# Minibinder designs against a Vibrio ribbon-helix-helix domain-containing protein

Target sequence: MCEIFANQPKENYQFITRSVRIDGHATSVKLEASFWNILEEIAQAQSMSLPRFIGLIYREALEYTGDITNFASLLRCACLIYLRDPTDVMTHVRSQLLASRTSTV

Starting binder: SSSFSFKNLGIAADLMTDDDGLVELADLILDTIKAAAKRQREDAQRLLANMLAEVIKEMPEESRKRYFERAIEVYDELGLEEFKELFLKIYNS

Computed backbone of the complex, before any changes:
């Protein structure tokens, strides 16, 4: 697991742990409340539920790495990419995410 | 238009699984600080300062000094004094 965001002072950020169901199994994700808010913002921009959006990220990460050891850090990175250029994420990512998933065979 | 894609997300995933990717992650955070400033997303700036400080602290000493100086330069250029102070507080903690 990536340790970059471990040990953050709790009073500076409220941590929220959510259980996320991916392909029938539950995964616990602990993130600061601010990251959950940004993830919800991204999912709404993609016209999909937060669980579905997180599931898409999980599958794409698994395809590239073969193993998921730092999923919380990956979600933070997705937030960074969105914050850098939200307009491109809203338009292009939805189309690319769907096309990539259907062509994985 | 230029866009975020699954290829870019896959590259970001590789960066987060490799210690050598800390430099590239810091560059991404610095670019995001600049973009958020242009969009006046101050709600993001606190989060970004925290991330930047933690990423730089994990770098080897030589890169750490270079990126610390670069971070200060970015905050000074953008006039983000409150977030520069937050960055320093977390970096020195």
């Amino acid at each position: 697991m990536c340790e970059i965001f471990a040990n953050q002072p709790k009073e500076n950020y409220q941590f929220i742990t959510r259980s996320v169901r991916i392909d029938g199994h539950a995964t616990s994700v602990k993130l600061e409340a601010s990251f959950w808010n940004i993830l919800e913002e991204i999912a709404q921009a993609q016209s999909m539920s937060l669980p579905r959006f997180i599931g898409l990220i999980y599958r794409e990460a698994l395809e590239y790495t073969g193993d998921i050891t730092n999923f919380a850090s990956l979600l933070r990175c997705a937030c960074l990419i969105y914050l850098r250029d939200p307009t491109d994420v809203m338009t292009h990512v939805r189309s690319q995410l769907l096309a990539s998933r259907t062509s994985t065979v | 238009s230029s866009s975020f894609s699954f290829k870019n997300l896959g590259i970001a995933a590789d960066l987060m699984t490799d210690d050598d990717g800390l430099v590239e992650l810091a560059d991404l955070i610095l670019d995001t600080i600049k973009a958020a400033a242009k969009r006046q997303r101050e709600d993001a700036q606190r989060l970004l300062a925290n991330m930047l400080a933690e990423v730089i602290k994990e770098m080897p000493e030589e890169s750490r000094k270079r990126y610390f100086e670069r971070a200060i330069e970015v905050y000074d250029e953008l006039g983000l004094e409150e977030f520069k102070e937050l960055f320093l507080k977390i970096y020195n903690s």

All structures and binding effects here are model predictions, and experiments might show otherwise.

## Design 1: Phe4Asn + Arg46Tyr

Binder Phe4 rests against target Ile81 and Val89, and Arg46 makes a backbone hydrogen bond to target Tyr13. Predicted binding moves neither up nor down, so the starting binder remains the incumbent. The binder repositions, with Asn4 meeting target Ser100 and Tyr46 meeting target Gln8. New contacts may offset those lost.

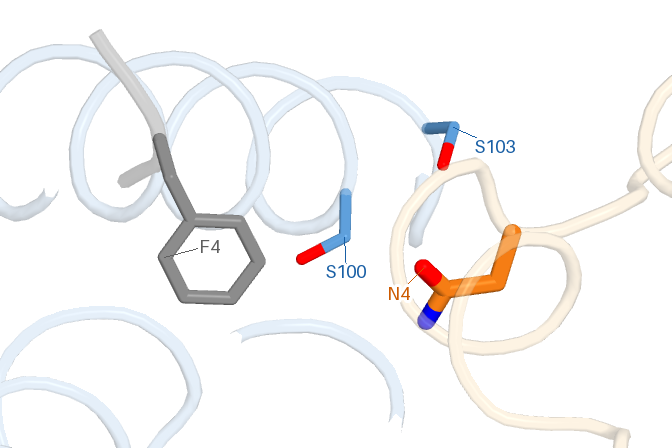
Phe4Asn near target Ser100 and Ser103, with the old side chain gray, the new orange and target residues blue. Only one of the repeated predictions is pictured each time, with dashes for its possible hydrogen bonds; some don't hold up in repeat predictions, and the text doesn't count them.

## Design 2: Asp14Asn + Met16Tyr + Leu48Asp

Binder Met16 lies against target Ser73, while Asp14 and Leu48 graze target Thr65 and Leu80. Predicted binding appears greatly diminished. No reliable complex emerges, so contacts cannot explain the loss, though a charge beside hydrophobic Leu80 could be costly.

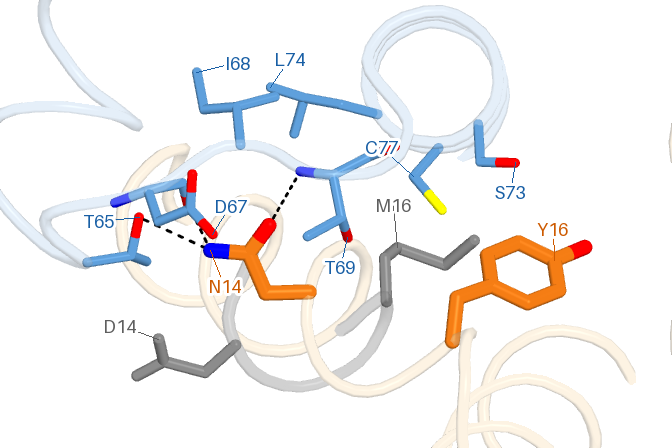
Met16Tyr and Asp14Asn with target Thr65, Thr69, Ser73 and Leu74.

## Design 3: Ser3Thr + Asp14Val + Ala44Pro

Binder Ser3 and Asp14 skim target Asp88 and Thr65, and Ala44 contacts target Leu83. Against the incumbent, this design likely ties on binding and is set aside. Each replacement keeps the same partner despite some repositioning, suggesting tolerant sites.

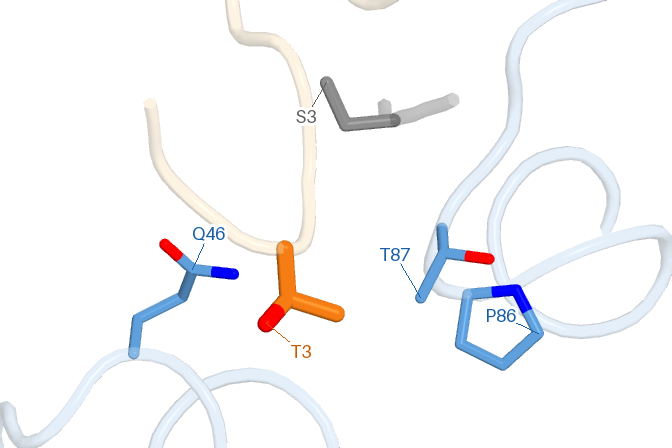
Ser3Thr near target Gln46, Pro86 and Thr87.

## Design 4: Lys7Arg + Met16Glu + Thr17Asp

Binder Lys7, in helix 1, brushes target Tyr64; Met16 contacts target Ser73; Thr17 has no lasting partner. Per the model, binding moves upward, making this the incumbent.

In an adjusted pose, Glu16 hydrogen-bonds to target Ser73 and forms a salt bridge with target Arg76, neither of which methionine offered. Arg7 settles against target Tyr64, and Asp17 grazes target Asn70. Matching a carboxylate to this polar, positive patch plausibly helps, although the mutations are not tested separately.

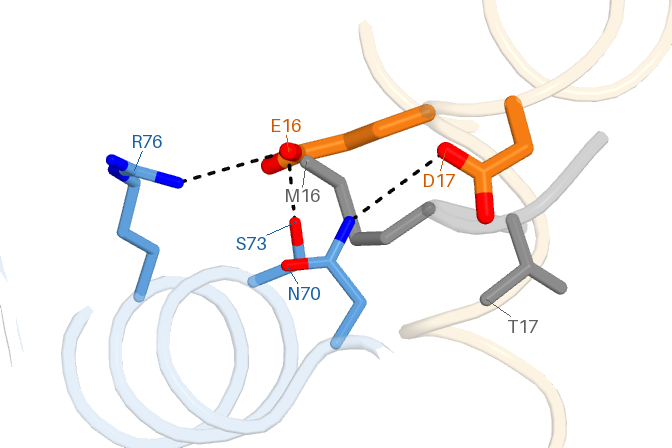
Met16Glu and Thr17Asp with target Asn70, Ser73 and Arg76.

## Design 5: Phe4Leu + Leu86Ile + Ile90Thr

Binder Phe4 now contacts target Ile81, Val89 and His92, with a backbone hydrogen bond to His92. Leu86 skims target Tyr13, and Ile90 is unengaged. Predicted binding appears diminished, and the incumbent stays.

Leu4 keeps only Ile81, and neither Ile86 nor Thr90 engages the target. Binder Phe6 also loses its backbone bond to target Glu60, so a less well seated helix 1 may be responsible.

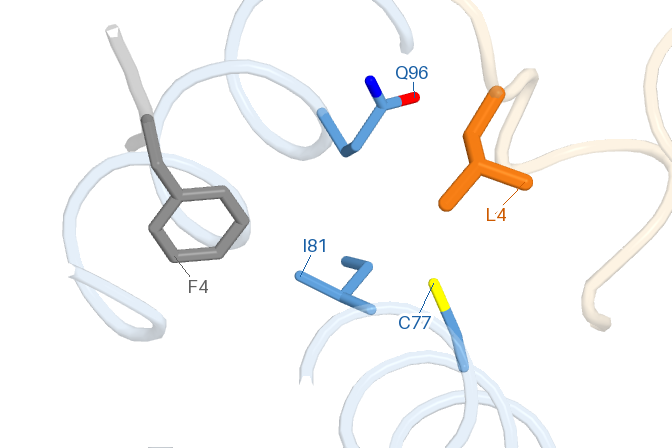
Phe4Leu with target Cys77, Ile81 and Gln96.

## Design 6: Phe4Leu + Glu16His + Arg46Asn

Binder Phe4 lies against target Ile81, Val89 and His92, Glu16 bonds to target Ser73 and Arg76, and Arg46 brushes target Asn12. This design likely loses to the incumbent on binding.

The binder moves, Leu4 disengages, and Asn46 only skims target Gln8. His16 grazes target Asn70 and Ser73 but lacks the negative charge to pair with Arg76, one probable cost.

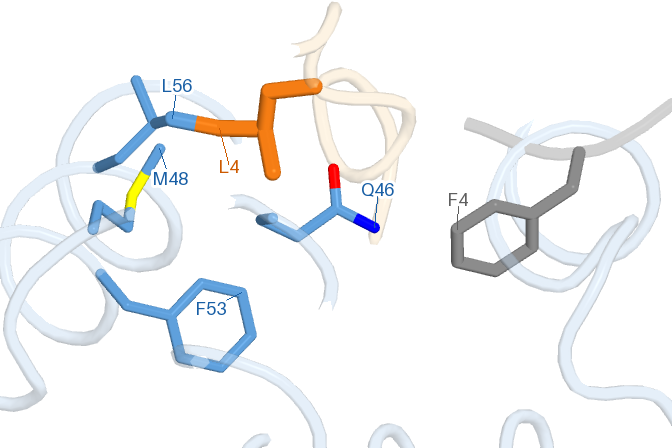
Phe4Leu near target Gln46, Met48, Phe53 and Leu56.

## Design 7: Ile11His + Asn50Tyr

Binder Ile11 has no stable partner, and Asn50, in helix 3, touches target Tyr13. Modelled binding rises, and both mutations enter the incumbent.

Tyr50 contacts target Tyr13 and Glu32, while His11 stays unengaged. The ring's greater reach is a plausible source of the gain, but helix 1 contacts also rearrange: binder Phe4 trades target Val89 and His92 for a backbone bond to target Arg84.

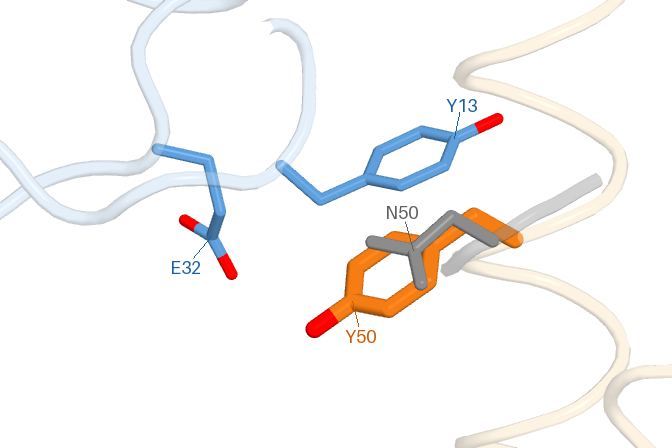
Asn50Tyr with target Tyr13 and Glu32.

## Design 8: Phe6Trp + Gly10Thr

Binder Phe6 sits among target Ile57, Ala78, Val89, His92 and Val93, while Gly10 lightly touches target Ala61, Thr65 and Leu74. Binding appears reduced in the prediction, so the incumbent holds.

Trp6 keeps Ile57 and His92 but swaps its other hydrophobic partners for target Glu60, Tyr64 and Gln96. Thr10 meets Thr65. Hydrogen bonds from binder Ala12 to target Ser73 and binder Asp14 to target Thr69 disappear, suggesting that the added bulk, in this combination, unsettles the helix.

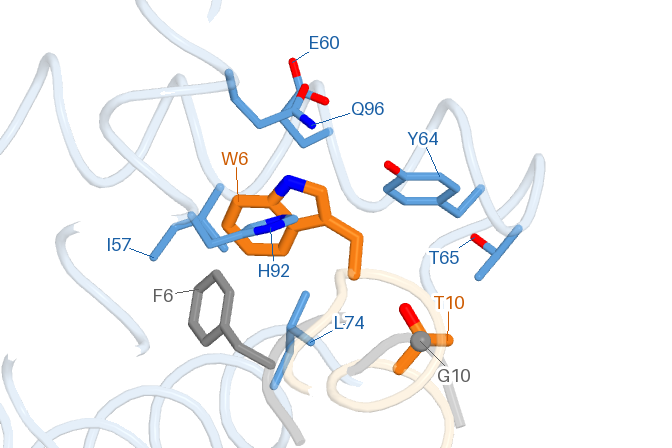
Phe6Trp and Gly10Thr with target Ile57, Glu60, Tyr64, Thr65 and His92.

## Design 9: Ser5Asp + Leu9Val

Binder Ser5 skims target Ile81 and Arg84, and Leu9 nestles against target Leu74, Cys77 and Ala78. The design likely trails the incumbent on binding.

Asp5 disengages, Val9 retains only Leu74, and neighboring hydrogen bonds vanish as the binder shifts. Valine is probably too short to span this hydrophobic patch.

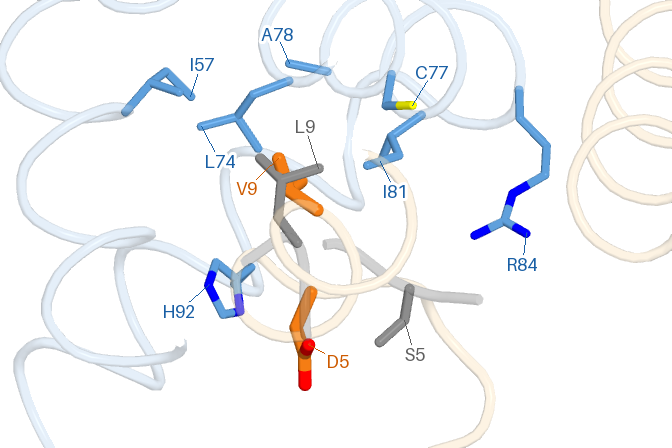
Leu9Val and Ser5Asp with target Leu74, Cys77, Ala78, Ile81 and Arg84.

## Design 10: Ser2Lys + Leu9Asn + Arg46Val

Binder Ser2 brushes target Arg84, Leu9 covers target Leu74, Cys77 and Ala78, and the Arg46 backbone bonds to target Tyr13. Per the model, binding moves downward, leaving the incumbent in place.

Lys2 finds no partner, Val46 loses the Tyr13 bond, and Asn9 merely grazes target Ser73 and Cys77. A polar amide seems a poor match for the surface leucine covered.

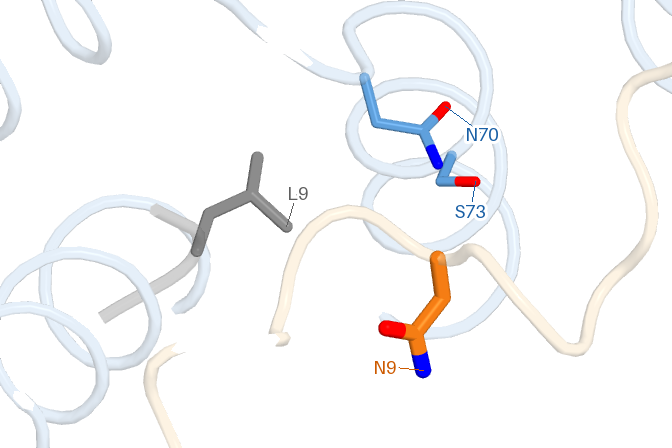
Leu9Asn near target Asn70 and Ser73.

## Design 11: Phe6Leu + Thr32Gln

Binder Phe6 occupies its hydrophobic site by target Ile57 and Ala78. Thr32, in helix 2, contacts target Leu83 and Arg84 and hydrogen-bonds to the target Leu80 backbone. Predicted binding appears sharply diminished, and the design is dropped.

There is no trustworthy structure to inspect. Losing the ring could matter, as could lengthening a side chain so close to the target backbone.

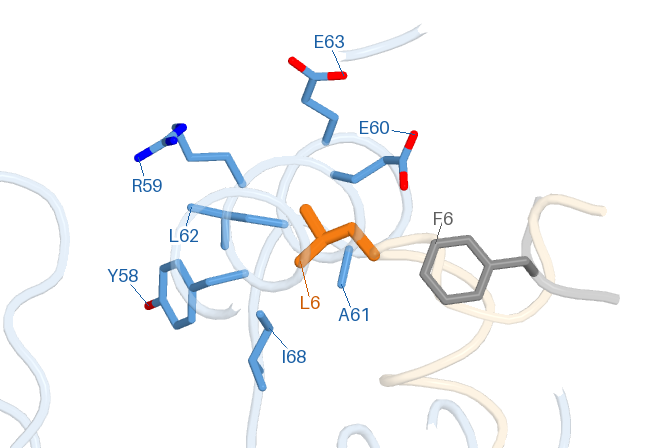
Phe6Leu overlaid on the incumbent's pose, near target Tyr58, Glu60 and Ala61.

## Design 12: Leu9Met + Ala13Arg + Leu25Phe

Binder Leu9 contacts target Leu74, Cys77 and Ala78; Ala13 skims target Asn70, Ser73 and Leu74; Leu25 skims target Cys77 and Leu80. The design likely loses heavily to the incumbent on binding.

Phe25 meets Leu80, but in the altered pose Met9 keeps only Cys77, Arg13 is unengaged, and binder Phe6 leaves target Ile57. Leucine's shape may matter at position 9, and arginine may be too large for position 13.

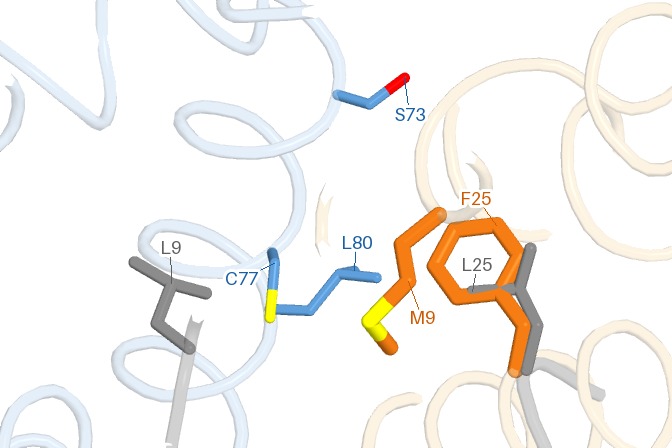
Leu9Met and Leu25Phe with target Ser73, Cys77 and Leu80.

## Design 13: Gly10Thr + Met51Phe + Lys89Glu

Binder Gly10 lightly touches target Ala61, Thr65 and Leu74, Met51 lies against target Phe35, Arg76 and Leu80, and Lys89 has no steady partner. Computed binding moves upward, and this design becomes the incumbent.

Thr10 contacts target Ala61 and Tyr64, and Glu89 stays unengaged. Phe51 keeps methionine's partners, perhaps filling their largely hydrophobic site better with a rigid ring. Credit remains uncertain, especially as Gly10Thr also featured in the unsuccessful Design 8.

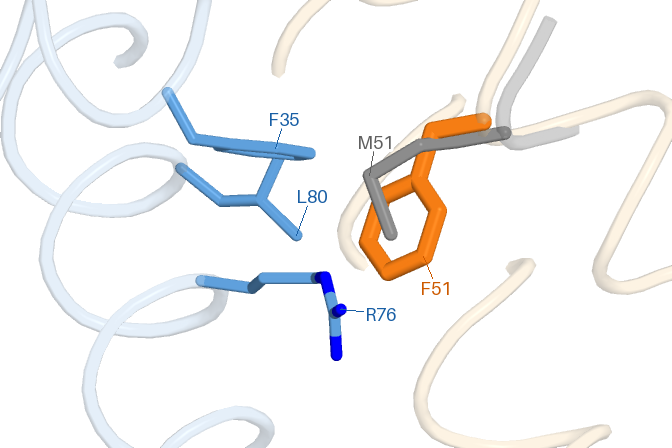
Met51Phe with target Phe35, Arg76 and Leu80.

## Design 14: Ala13His + Thr32Arg

Binder Ala13 rests on target Leu74, and Thr32 on target Leu83 and Arg84. Binding appears severely weakened in the prediction, so the incumbent stands.

No dependable pose is available to explain this. Both positions have now twice been enlarged in designs that fare very badly, hinting at limited room, although neither is changed alone.

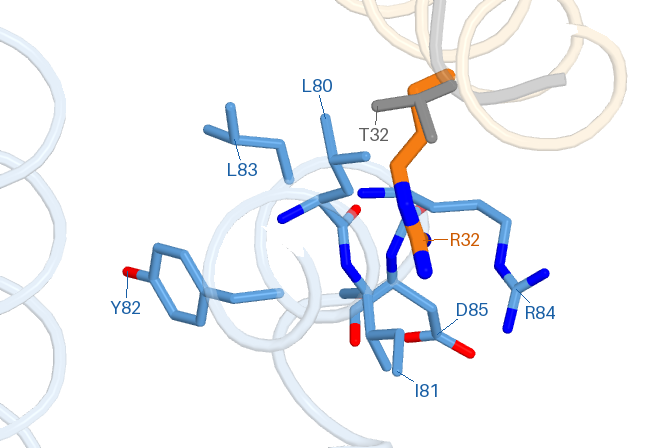
Thr32Arg overlaid on the incumbent's pose, with target Leu80, Leu83 and Arg84.

## Design 15: Phe4Leu + Phe6Trp + Ala13Pro

Binder Phe4 by now lacks a stable partner, Phe6 contacts target Glu60, Tyr64 and His92, and Ala13 contacts target Leu74. The design likely draws level on binding and is not carried forward.

Leu4 makes a backbone bond to target Arg84, and compact Pro13 grazes target Ser73. Trp6 reaches target Phe53, Ile57, Ala78, Asp88, Val89 and His92. That more hydrophobic setting may explain why tryptophan is tolerated here, unlike in Design 8.

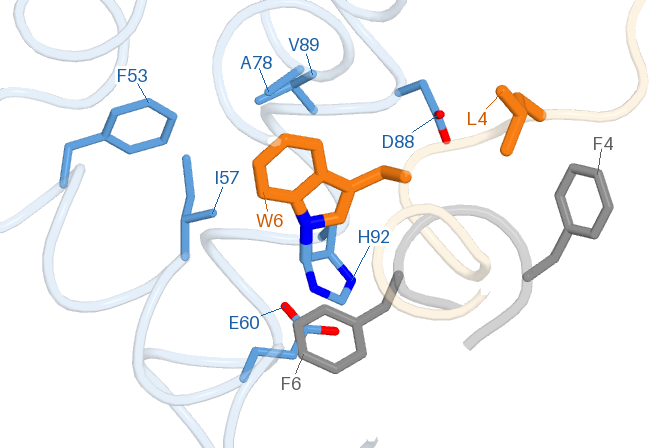
Phe6Trp and Phe4Leu with target Phe53, Ile57, Ala78, Val89 and His92.

## Design 16: Arg7Gln + Leu47Asn + Lys89Glu's successor, Glu89Phe

Binder Arg7 brushes target Tyr64, Leu47 lies against target Ser34 and Phe35, and Glu89 is unengaged. Per the model, binding falls steeply, and the incumbent is kept.

Gln7 and Asn47 add hydrogen bonds to Tyr64 and Ser34, while Phe89 finds no partner and binder Tyr50 loses its bond to target Glu32. Burying an amide against Phe35 may be costly, but the contacts do not fully explain so large a drop.

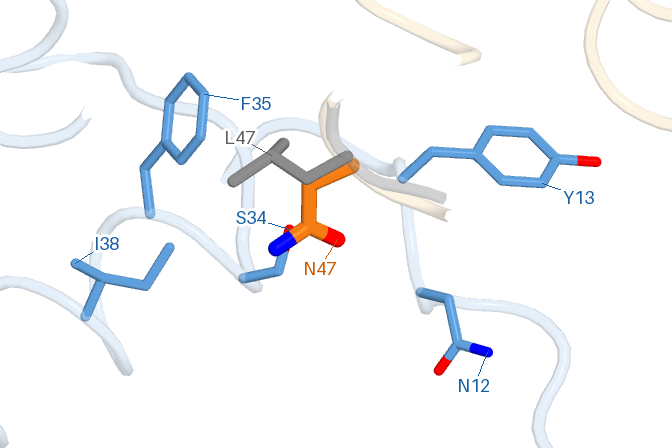
Leu47Asn with target Tyr13, Ser34, Phe35 and Ile38.

## Design 17: Glu16Tyr + Leu86Gln

Binder Glu16 contacts target Ser73 and pairs with target Arg76, while Leu86 skims target Tyr13. Predicted binding appears diminished, and the incumbent remains.

Gln86 gains a hydrogen bond to Tyr13, and Tyr16 still touches Ser73, but the salt bridge is gone. As with histidine, losing the negative charge is the likely cost.

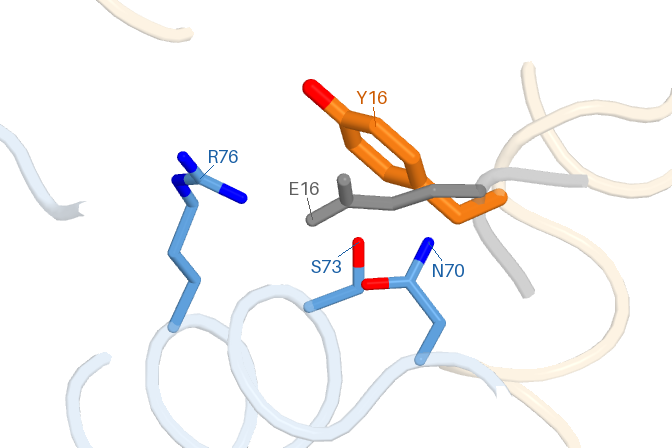
Glu16Tyr with target Asn70, Ser73 and Arg76.

## The final design

Design 13 is the best overall, with a confidently modelled interface and predicted binding far above that of the start. It carries Lys7Arg + Gly10Thr + Ile11His + Met16Glu + Thr17Asp + Asn50Tyr + Met51Phe + Lys89Glu.

Final binder: SSSFSFRNLTHAADLEDDDDGLVELADLILDTIKAAAKRQREDAQRLLAYFLAEVIKEMPEESRKRYFERAIEVYDELGLEEFKELFLEIYNS

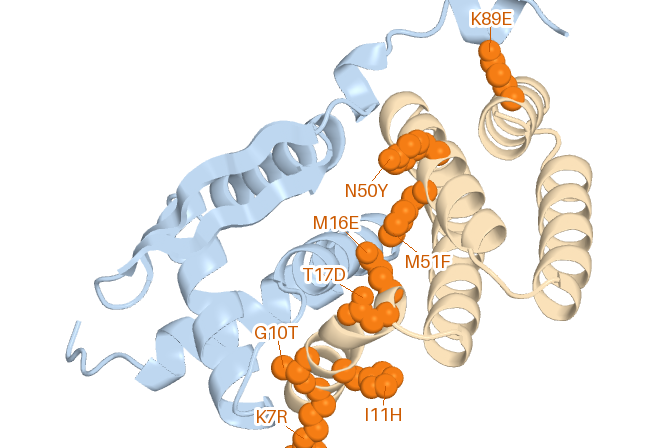
The final complex, target pale blue and binder pale orange, with side chains that differ from the start as orange spheres.

## What the target wants

In binder helix 1, the predictions favor an aromatic residue at 6 near target His92, leucine at 9 against target Leu74, Cys77 and Ala78, and small residues at 12 and 13. Thr10 fits beside target Ala61 and Tyr64, Asp14 bonds to target Thr69, and glutamate at 16 complements target Arg76.

In helix 2, the favored design covers target Leu80, Leu83 and Arg84 with hydrophobic Leu28 and Ile29 and compact Thr32 and Ala35. Binder Arg39 bonds to the target backbone at Leu83 and Arg84, and binder Arg41, in the following loop, pairs with target Glu41. Of these, only Thr32 is varied.

In helix 3, the predictions favor leucine at 47 and phenylalanine at 51 around target Phe35, with tyrosine at 50 reaching target Tyr13 and Glu32.

They disfavor replacing Leu9, long side chains at 13 or 32, losing the charge at 16, and trading hydrophobic contact at 47 for a hydrogen bond. Since every design combines mutations, each preference is an inference.